# A nanobody against tick POP5

The starting design was a nanobody modelled on ribonuclease P/MRP protein subunit POP5 from Ixodidae, the hard ticks. Every structure and outcome described here was computed, not measured.

Target sequence: MVRLKHRYILVEILWKDWQNPSIHQLPVAEEDIYGSVRNAIQYLHGEFGVGVTRFHLTIKFFNPYTRVFLLRTRRGAHTLTLSALPFVTKIKDDAATLRVLKLAGTIRSCLKFLKKYDCAVMLDVLNRAVSAEAKRQAKEKIAEVYASMETTKGGIRPM

Starting nanobody: DVQLVESGGGLVQAGGSLRLSCAASGFTVSDYFMYWGRQAPGKGREWVSDINPKYDLGYYASSVKGRFTISRDNAKNTLYLQMNNLKPEDTALYYCVKVDDPDDYYTLSVWGQGTQVTVSS

This is the structural model for those sequences.
């Protein structure tokens, strides 16, 4: 047996409303994202790319409120996965593009980055809120995000 | 003990159909990445189709897309490959594979013995 190493790619979804976000929770599931990524790999790299990536390609978590997911891929083959991500132009039936936030060798490194990134995004959401109701809704969203992060952290095996 | 037993192969005329079964024991098929591969005489192993354990989504090699359908029956702990509109070039030994790919440990694979599919013209 050979001990395999993985790479973890933290990815943000730029949904069709990215300039003026109006959707609270993205109306897609993890499987829709996985399918888009898998199809982009097959489109760009053919059956060779699918063959060297498919066993290891895993979505570790997806937060539909922050629009961020963590993608696992194999070290070495991760360049095939990375190069395919810009070729995702839709998820399910809706226009979307992907932005890579972080590439790391450990889930911990990605979660450390994400905690910092999410704090900055949540502060921006709060600063943009112009009414008491908007601020209350933003705080509820932040609480939901932190609850989902605790669930995701508990479900990811430590390194 | 983990075992995979393929069945359902045989001789069929071109344009015909077969359904392959992969009966699993020692593990639950819905918990692991599983795939069908094939090996034609004198040729290398070829990926045919796989199914994601988490999402129940099937994926296919371009040579079989639209003709083959992968599925599983969790109650019977069995993986299936429905093969329609068979062609002579589909003649091969068909085998199923279970893959365990943990984050912090070795990738482990278990292979079935295979079932022969022969497509006559």
């Amino acid at each position: 047996m050979v001990r395999l190493k993985h790479r973890y790619i933290l990815v943000e979804i730029l949904w069709k409303d990215w300039q003026n976000p109006s959707i609270h929770q993205l109306p897609v599931a993890e499987e829709d994202i996985y399918g888009s990524v898998r199809n982009a790999i097959q489109y760009l790299h053919g059956e060779f790319g699918v063959g060297v990536t498919r066993f290891h390609l895993t979505i570790k978590f997806f937060n539909p409120y922050t629009r961020v997911f963590l993608l696992r891929t194999r070290r070495g083959a991760h360049t095939l996965t990375l190069s395919a991500l810009p070729f995702v132009t839709k998820i399910k039936d809706d226009a979307a593009t992907l932005r890579v936030l972080k590439l790391a060798g450990t889930i911990r490194s990605c979660l450390k980055f994400l905690k910092k990134y999410d704090c900055a995004v949540m502060l921006d959401v709060l600063n943009r809120a112009v009414s008491a109701e908007a601020k209350r809704q933003a705080k509820e969203k932040i609480a939901e995000v932190y609850a989902s992060m605790e669930t995701t952290k508990g479900g990811i095996r430590p390194m | 003990d983990v075992q995979l037993v393929e069945s359902g192969g045989g001789l069929v005329q071109a344009g015909g159909s077969l359904r392959l079964s992969c009966a699993a024991s020692g593990f639950t098929v819905s918990d692991y990445f599983m795939y069908w591969g094939r090996q034609a005489p004198g040729k290398g192993r070829e990926w045919v189709s796989d199914i994601n354990p988490k999402y129940d989504l099937g994926y296919y090699a371009s040579s079989v897309k639209g003709r083959f359908t992968i599925s599983r029956d969790n109650a019977k702990n069995t993986l299936y490959l429905q093969m329609n509109n068979l062609k002579p070039e589909d003649t091969a030994l068909y085998y199923c594979v279970k893959v365990d790919d943990p984050d912090d440990y070795y990738t482990l694979s278990v292979w079935g013995q295979g079932t022969q599919v022969t497509v006559s013209s």

Numbering is sequential along each chain, without an antibody scheme. The nanobody's CDR1 loop rested on target Phe55, while CDR2 covered target Tyr34 and formed salt bridges to target Glu30, Arg38 and Arg54. The framework met target Glu47, and two CDR3 aspartates reached target Arg72. Each mutant was built from the baseline, the best design so far, and compared with it.

## Tyrosine 59 to aspartate, tyrosine 105 to histidine, tyrosine 106 to leucine

In CDR2, Tyr59 lay against target Tyr34 and Arg38; the two CDR3 tyrosines had no lasting contacts. The mutant was worth a look because it severely impaired predicted binding, and it was discarded. It could not be placed reliably, perhaps because a short carboxylate cannot replace an aromatic packing surface.

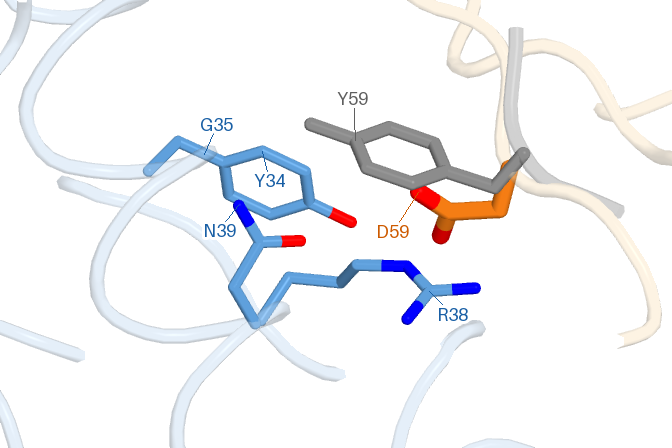
Tyrosine 59 to aspartate (old side chain gray, new orange), with target Tyr34 and Arg38 in blue. Each close-up shows one of several predicted models, with close polar atoms joined by dashes; the text goes by what most predictions agree on, which may be fewer bonds.

## Tyrosine 35 to arginine, lysine 54 to arginine, aspartate 101 to serine

Tyr35 in CDR1 touched target Phe55, Lys54 in CDR2 paired with target Glu30, and Asp101 in CDR3 engaged target His6, His56 and Arg72. I'd call these changes a heavy loss for predicted binding, and they were dropped. No dependable pose emerged, and with three contact sites disturbed, none could be singled out.

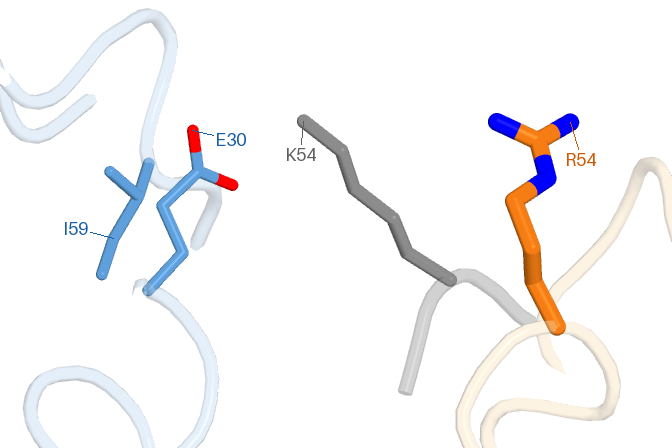
Lysine 54 to arginine, overlaid on the earlier pose beside target Glu30 and Ile59.

## Phenylalanine 33 to tryptophan, asparagine 52 to histidine

Phe33 in CDR1 leaned on target Arg54 and Phe55, and Asn52 in CDR2 hydrogen-bonded to target Tyr34. Judged against the baseline, the pair improved predicted binding and was carried forward. In a shifted pose, Trp33 spanned target Tyr34 and Phe55, while His52 touched that tyrosine without the hydrogen bond. Binder Asp50 also reached target Phe55. The larger indole probably bridged the two aromatic rings better.

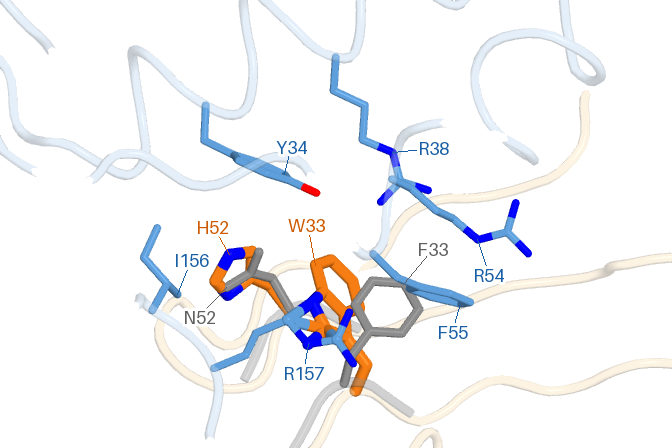
Phenylalanine 33 to tryptophan and asparagine 52 to histidine, near target Tyr34, Arg54 and Phe55.

## Proline 53 to aspartate, tyrosine 55 to asparagine, aspartate 101 to methionine

Tyr55 in CDR2 covered target Glu30, Glu31 and Tyr34, hydrogen-bonding to the first. Binder Pro53 and, by now, Asp101 lacked steady partners. This mutant was notable for sharply weakening predicted binding and was rejected. Its placement was uncertain, but losing a ring and adding negative charge near two glutamates were plausible causes.

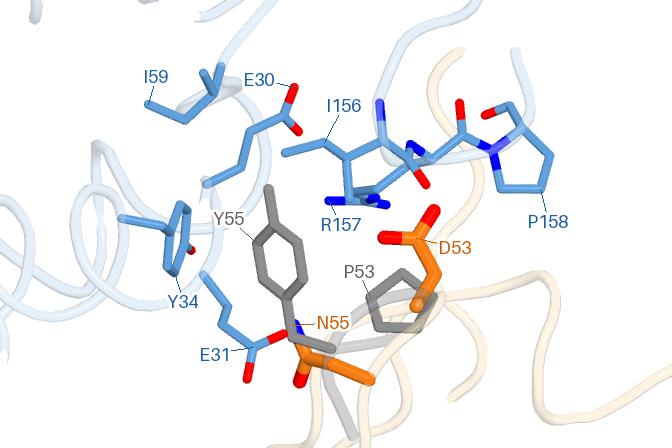
Tyrosine 55 to asparagine and proline 53 to aspartate, overlaid on the earlier pose near target Glu30, Glu31 and Tyr34.

## Aspartate 101 to phenylalanine, aspartate 103 to threonine

In CDR3, Asp101 was unengaged, whereas Asp103 contacted target Lys5, His6 and Met159 and formed a salt bridge with target Arg72. I'd call the pair neutral for predicted binding, so the baseline stood. Thr103 lost those contacts, but binder Phe101 and Tyr106 met target Leu4 and Val2, respectively. Hydrophobic gains may have offset polar losses.

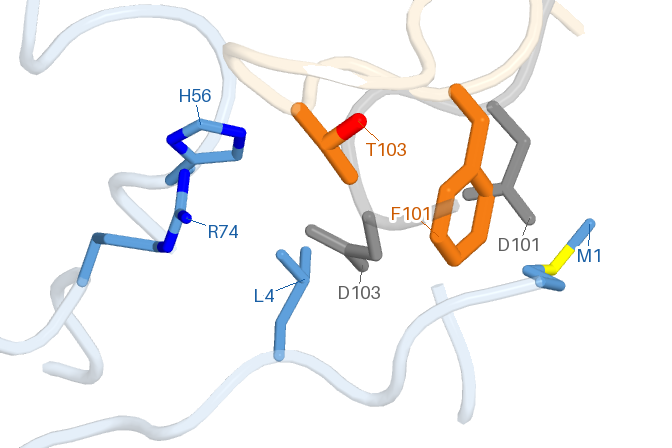
Aspartate 101 to phenylalanine and aspartate 103 to threonine near target Leu4 and His56, with the old binder overlaid on the new pose.

## Tyrosine 35 to aspartate, histidine 52 to phenylalanine, tyrosine 59 to glutamine

Binder Tyr35 touched target Phe55, His52 touched target Tyr34, and Tyr59 covered target Tyr34 and Arg38. Against the baseline, this mutant showed diminished predicted binding and was set aside. Asp35 gained a salt bridge to target Arg54, and Phe52 kept its neighbour. However, the pose moved: binder Gln59 and Trp33 lost target Tyr34, and Asp103 lost its salt bridge. Reduced aromatic packing may have outweighed the new charge pair.

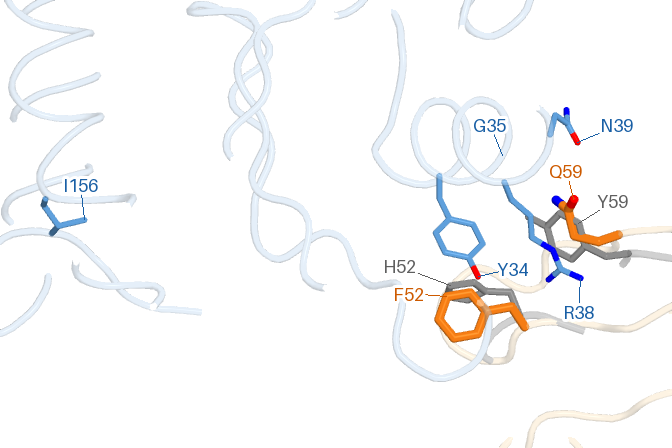
Tyrosine 59 to glutamine and histidine 52 to phenylalanine, beside target Tyr34 and Arg38.

## Leucine 57 to serine

Leu57 in CDR2 rested against target Glu31. The change deserved a look because it improved predicted binding, and it entered the baseline. Serine kept the contact as the pose adjusted. A small polar side chain probably suited the neighbouring carboxylate better than a bulky hydrocarbon.

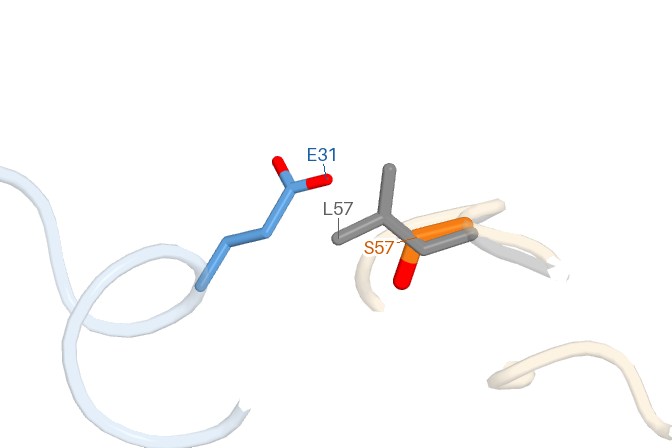
Leucine 57 to serine, beside target Glu31.

## Serine 109 to lysine

Ser109 in CDR3 had no regular contact with the target. I'd call this change neutral for predicted binding, and it was not kept. Lysine found no partner either, which likely explained the result.

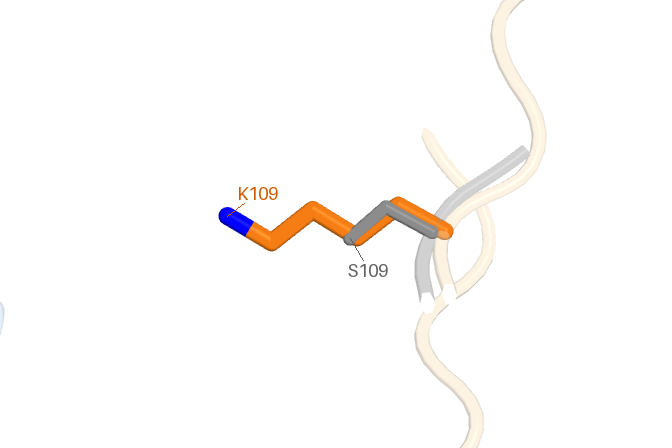
Serine 109 to lysine, with no target residue near enough to draw.

## Tryptophan 33 to phenylalanine

Binder Trp33 spanned target Tyr34 and Phe55. Judged against the baseline, this reversion reduced predicted binding, so tryptophan stayed. Phe33 held only target Phe55, although the shifted pose let binder His52 hydrogen-bond to target Thr58 and the backbone of target Leu57. This single change isolated the indole's value, which probably lay in reaching both rings.

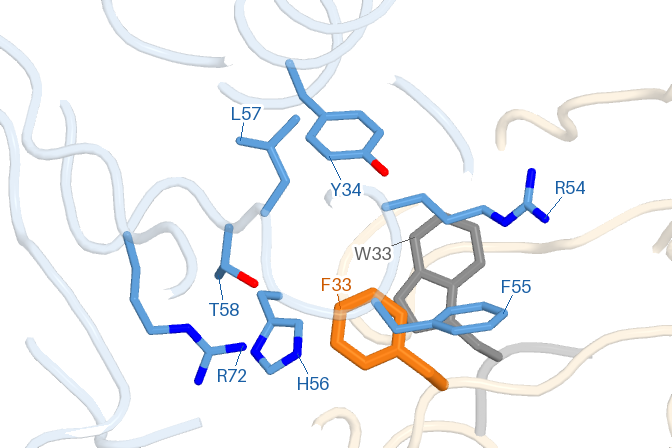
Tryptophan 33 to phenylalanine, near target Tyr34, Phe55 and Thr58.

## Serine 57 to glutamate

Binder Ser57 sat against target Glu31. The change merited attention because it greatly impaired predicted binding, and it was discarded. The pose shifted, and Glu57 made a backbone hydrogen bond to target Glu31 but brought two negative charges together. Repulsion probably dominated.

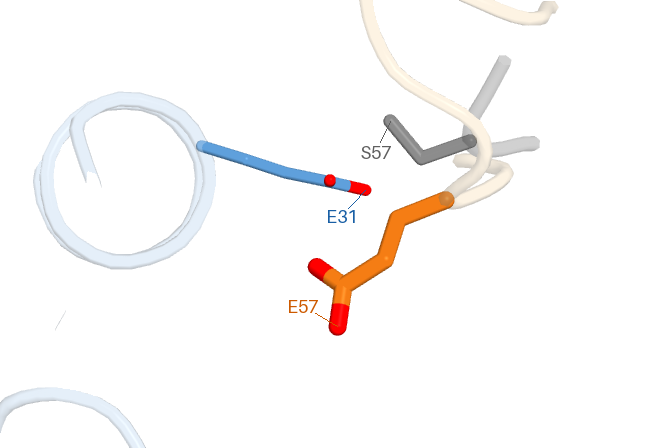
Serine 57 to glutamate, beside target Glu31.

## Serine 57 to phenylalanine, tyrosine 105 to glycine

Binder Ser57 touched target Glu31, while Tyr105 had no settled partner. I'd call this pair a loser for predicted binding; the baseline remained. In an altered pose, Phe57 met target Glu31, Gly105 grazed target Lys5 and Arg74, and CDR3 gained hydrogen bonds. Hydrophobic bulk at position 57 may again have been unfavorable, though glycine could also have loosened CDR3.

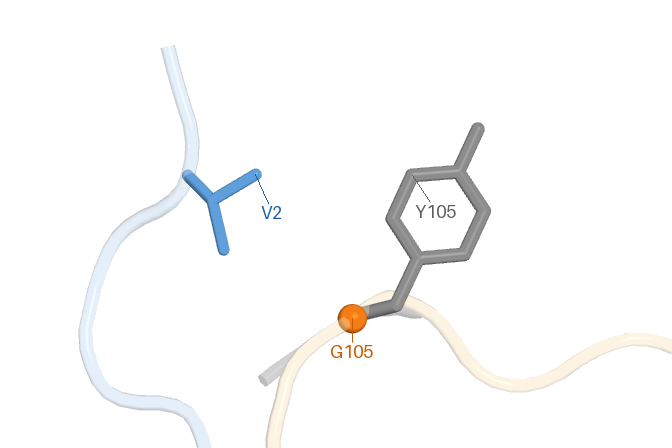
Tyrosine 105 to glycine near target Val2, with the old binder overlaid on the new pose.

## Tyrosine 106 to asparagine, leucine 108 to proline, serine 109 to lysine

None of these CDR3 residues consistently touched the target. Relative to the baseline, the changes conferred improved predicted binding, and all were kept. The new residues also stayed clear, but binder Trp47 gained packing against target Val50, Tyr60 a backbone hydrogen bond to target Gln42, and Asp101 a salt bridge to target Arg3. The effect was presumably indirect, perhaps through loop shape, and no single change could be credited.

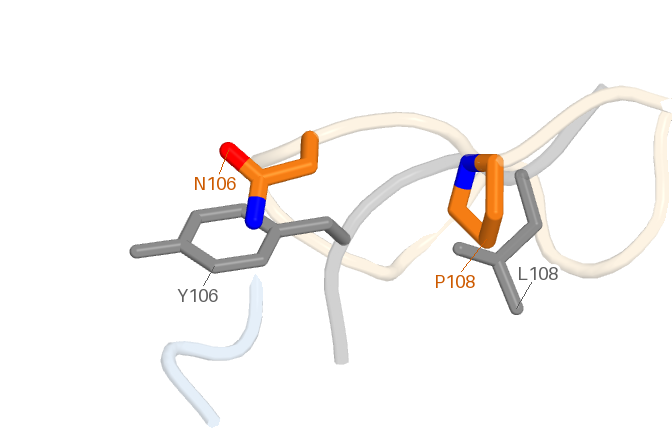
Tyrosine 106 to asparagine and leucine 108 to proline, with the old binder overlaid on the new pose and no target residue nearby.

## Histidine 52 to asparagine, tyrosine 105 to glutamate

Binder His52 touched target Tyr34. Tyr105 now lay on target Val2 and Leu4, sharing a backbone hydrogen bond with the valine. The mutant was instructive because predicted binding hardly moved; it was not adopted. Asn52 only brushed target Tyr34, and Glu105 lost target Leu4 but kept the backbone bond. Neither original side chain seemed essential, though new CDR2 contacts may have compensated.

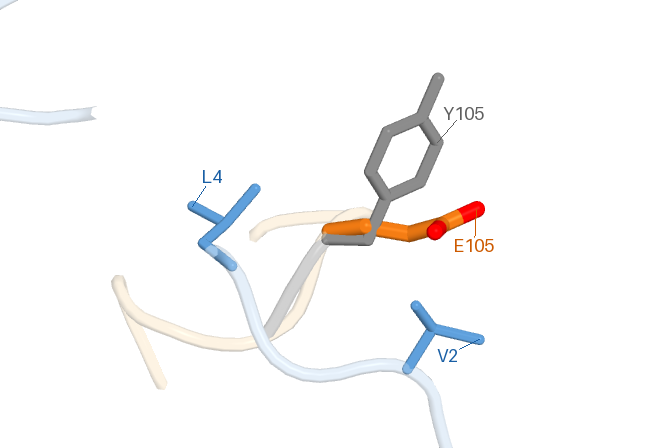
Tyrosine 105 to glutamate, beside target Val2 and Leu4.

## Tryptophan 33 to leucine, tyrosine 35 to phenylalanine

Both CDR1 residues pressed on target Phe55, and Trp33 also reached target Tyr34. I'd call the pair a setback for predicted binding, and it was dropped. Both replacements kept target Phe55, which binder Thr107 and Lys109 now touched too, but Leu33 missed target Tyr34. That loss was the likely cause, echoing the earlier reversion, although the missing hydroxyl at position 35 may have contributed.

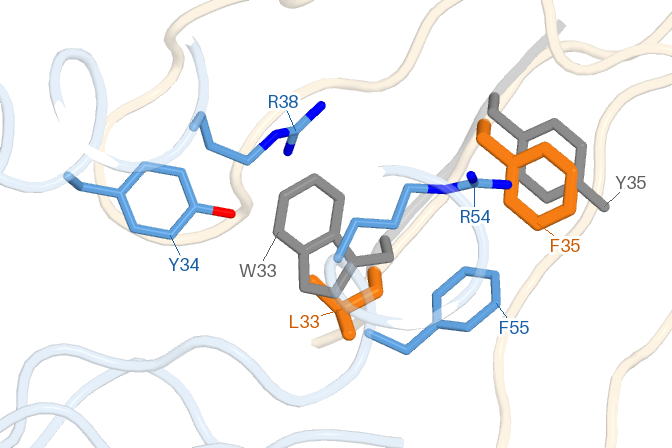
Tryptophan 33 to leucine and tyrosine 35 to phenylalanine, near target Tyr34 and Phe55.

## Tyrosine 59 to isoleucine, aspartate 104 to serine, tyrosine 105 to tryptophan

Binder Tyr59 covered target Tyr34 and Arg38, Asp104 touched target Met1, and Tyr105 met target Val2 and Leu4. Judged against the baseline, the mutant had far poorer predicted binding and was rejected. Ser104 kept its contact and Trp105 lost target Leu4. Both Ile59 and binder Trp33 lost target Tyr34, plausibly the main cost, despite a new hydrogen bond from Trp33 to the backbone of target Phe55.

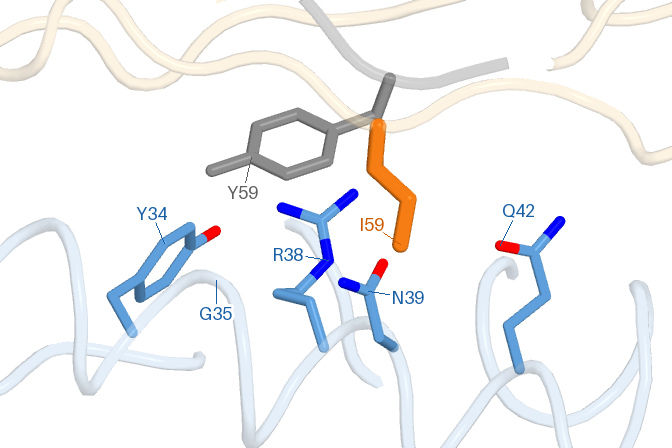
Tyrosine 59 to isoleucine, near target Tyr34, Arg38 and Gln42.

## What POP5 wants from a binder

The best design was predicted to bind far better than the start. It carried Trp33, His52, Ser57, Asn106, Pro108 and Lys109 in a confidently modelled complex.

Final nanobody: DVQLVESGGGLVQAGGSLRLSCAASGFTVSDYWMYWGRQAPGKGREWVSDIHPKYDSGYYASSVKGRFTISRDNAKNTLYLQMNNLKPEDTALYYCVKVDDPDDYNTPKVWGQGTQVTVSS

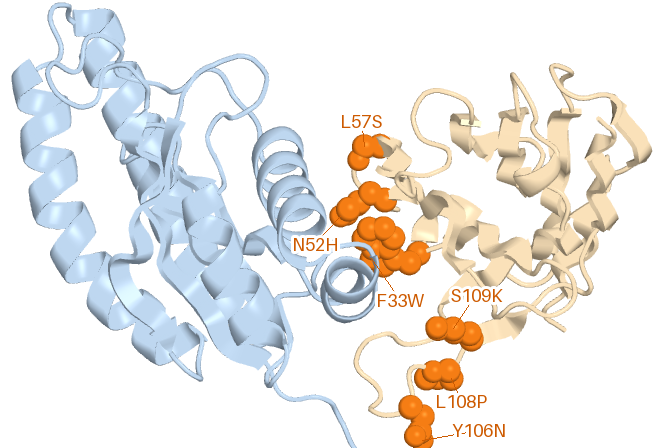
The final complex, with the target pale blue, the binder pale orange and the changed side chains as orange spheres.

The predictions favored aromatic cover for target Tyr34 and Phe55. The evidence was firmest for tryptophan at binder position 33. Every mutant lacking Tyr35, Tyr55 or Tyr59 also fared worse, though each carried other changes. Around this core, the best model retained complementary charges: binder Asp50 against target Arg38 and Arg54, and binder Lys54 against target Glu30.

At binder position 57, the predictions favored a small, uncharged, polar residue. CDR3 lay along the target's N-terminus, partly through backbone bonds, and appeared more tolerant of side-chain changes. The models argued against negative charge or hydrophobic bulk at position 57, and against shrinking the aromatic residues around target Tyr34.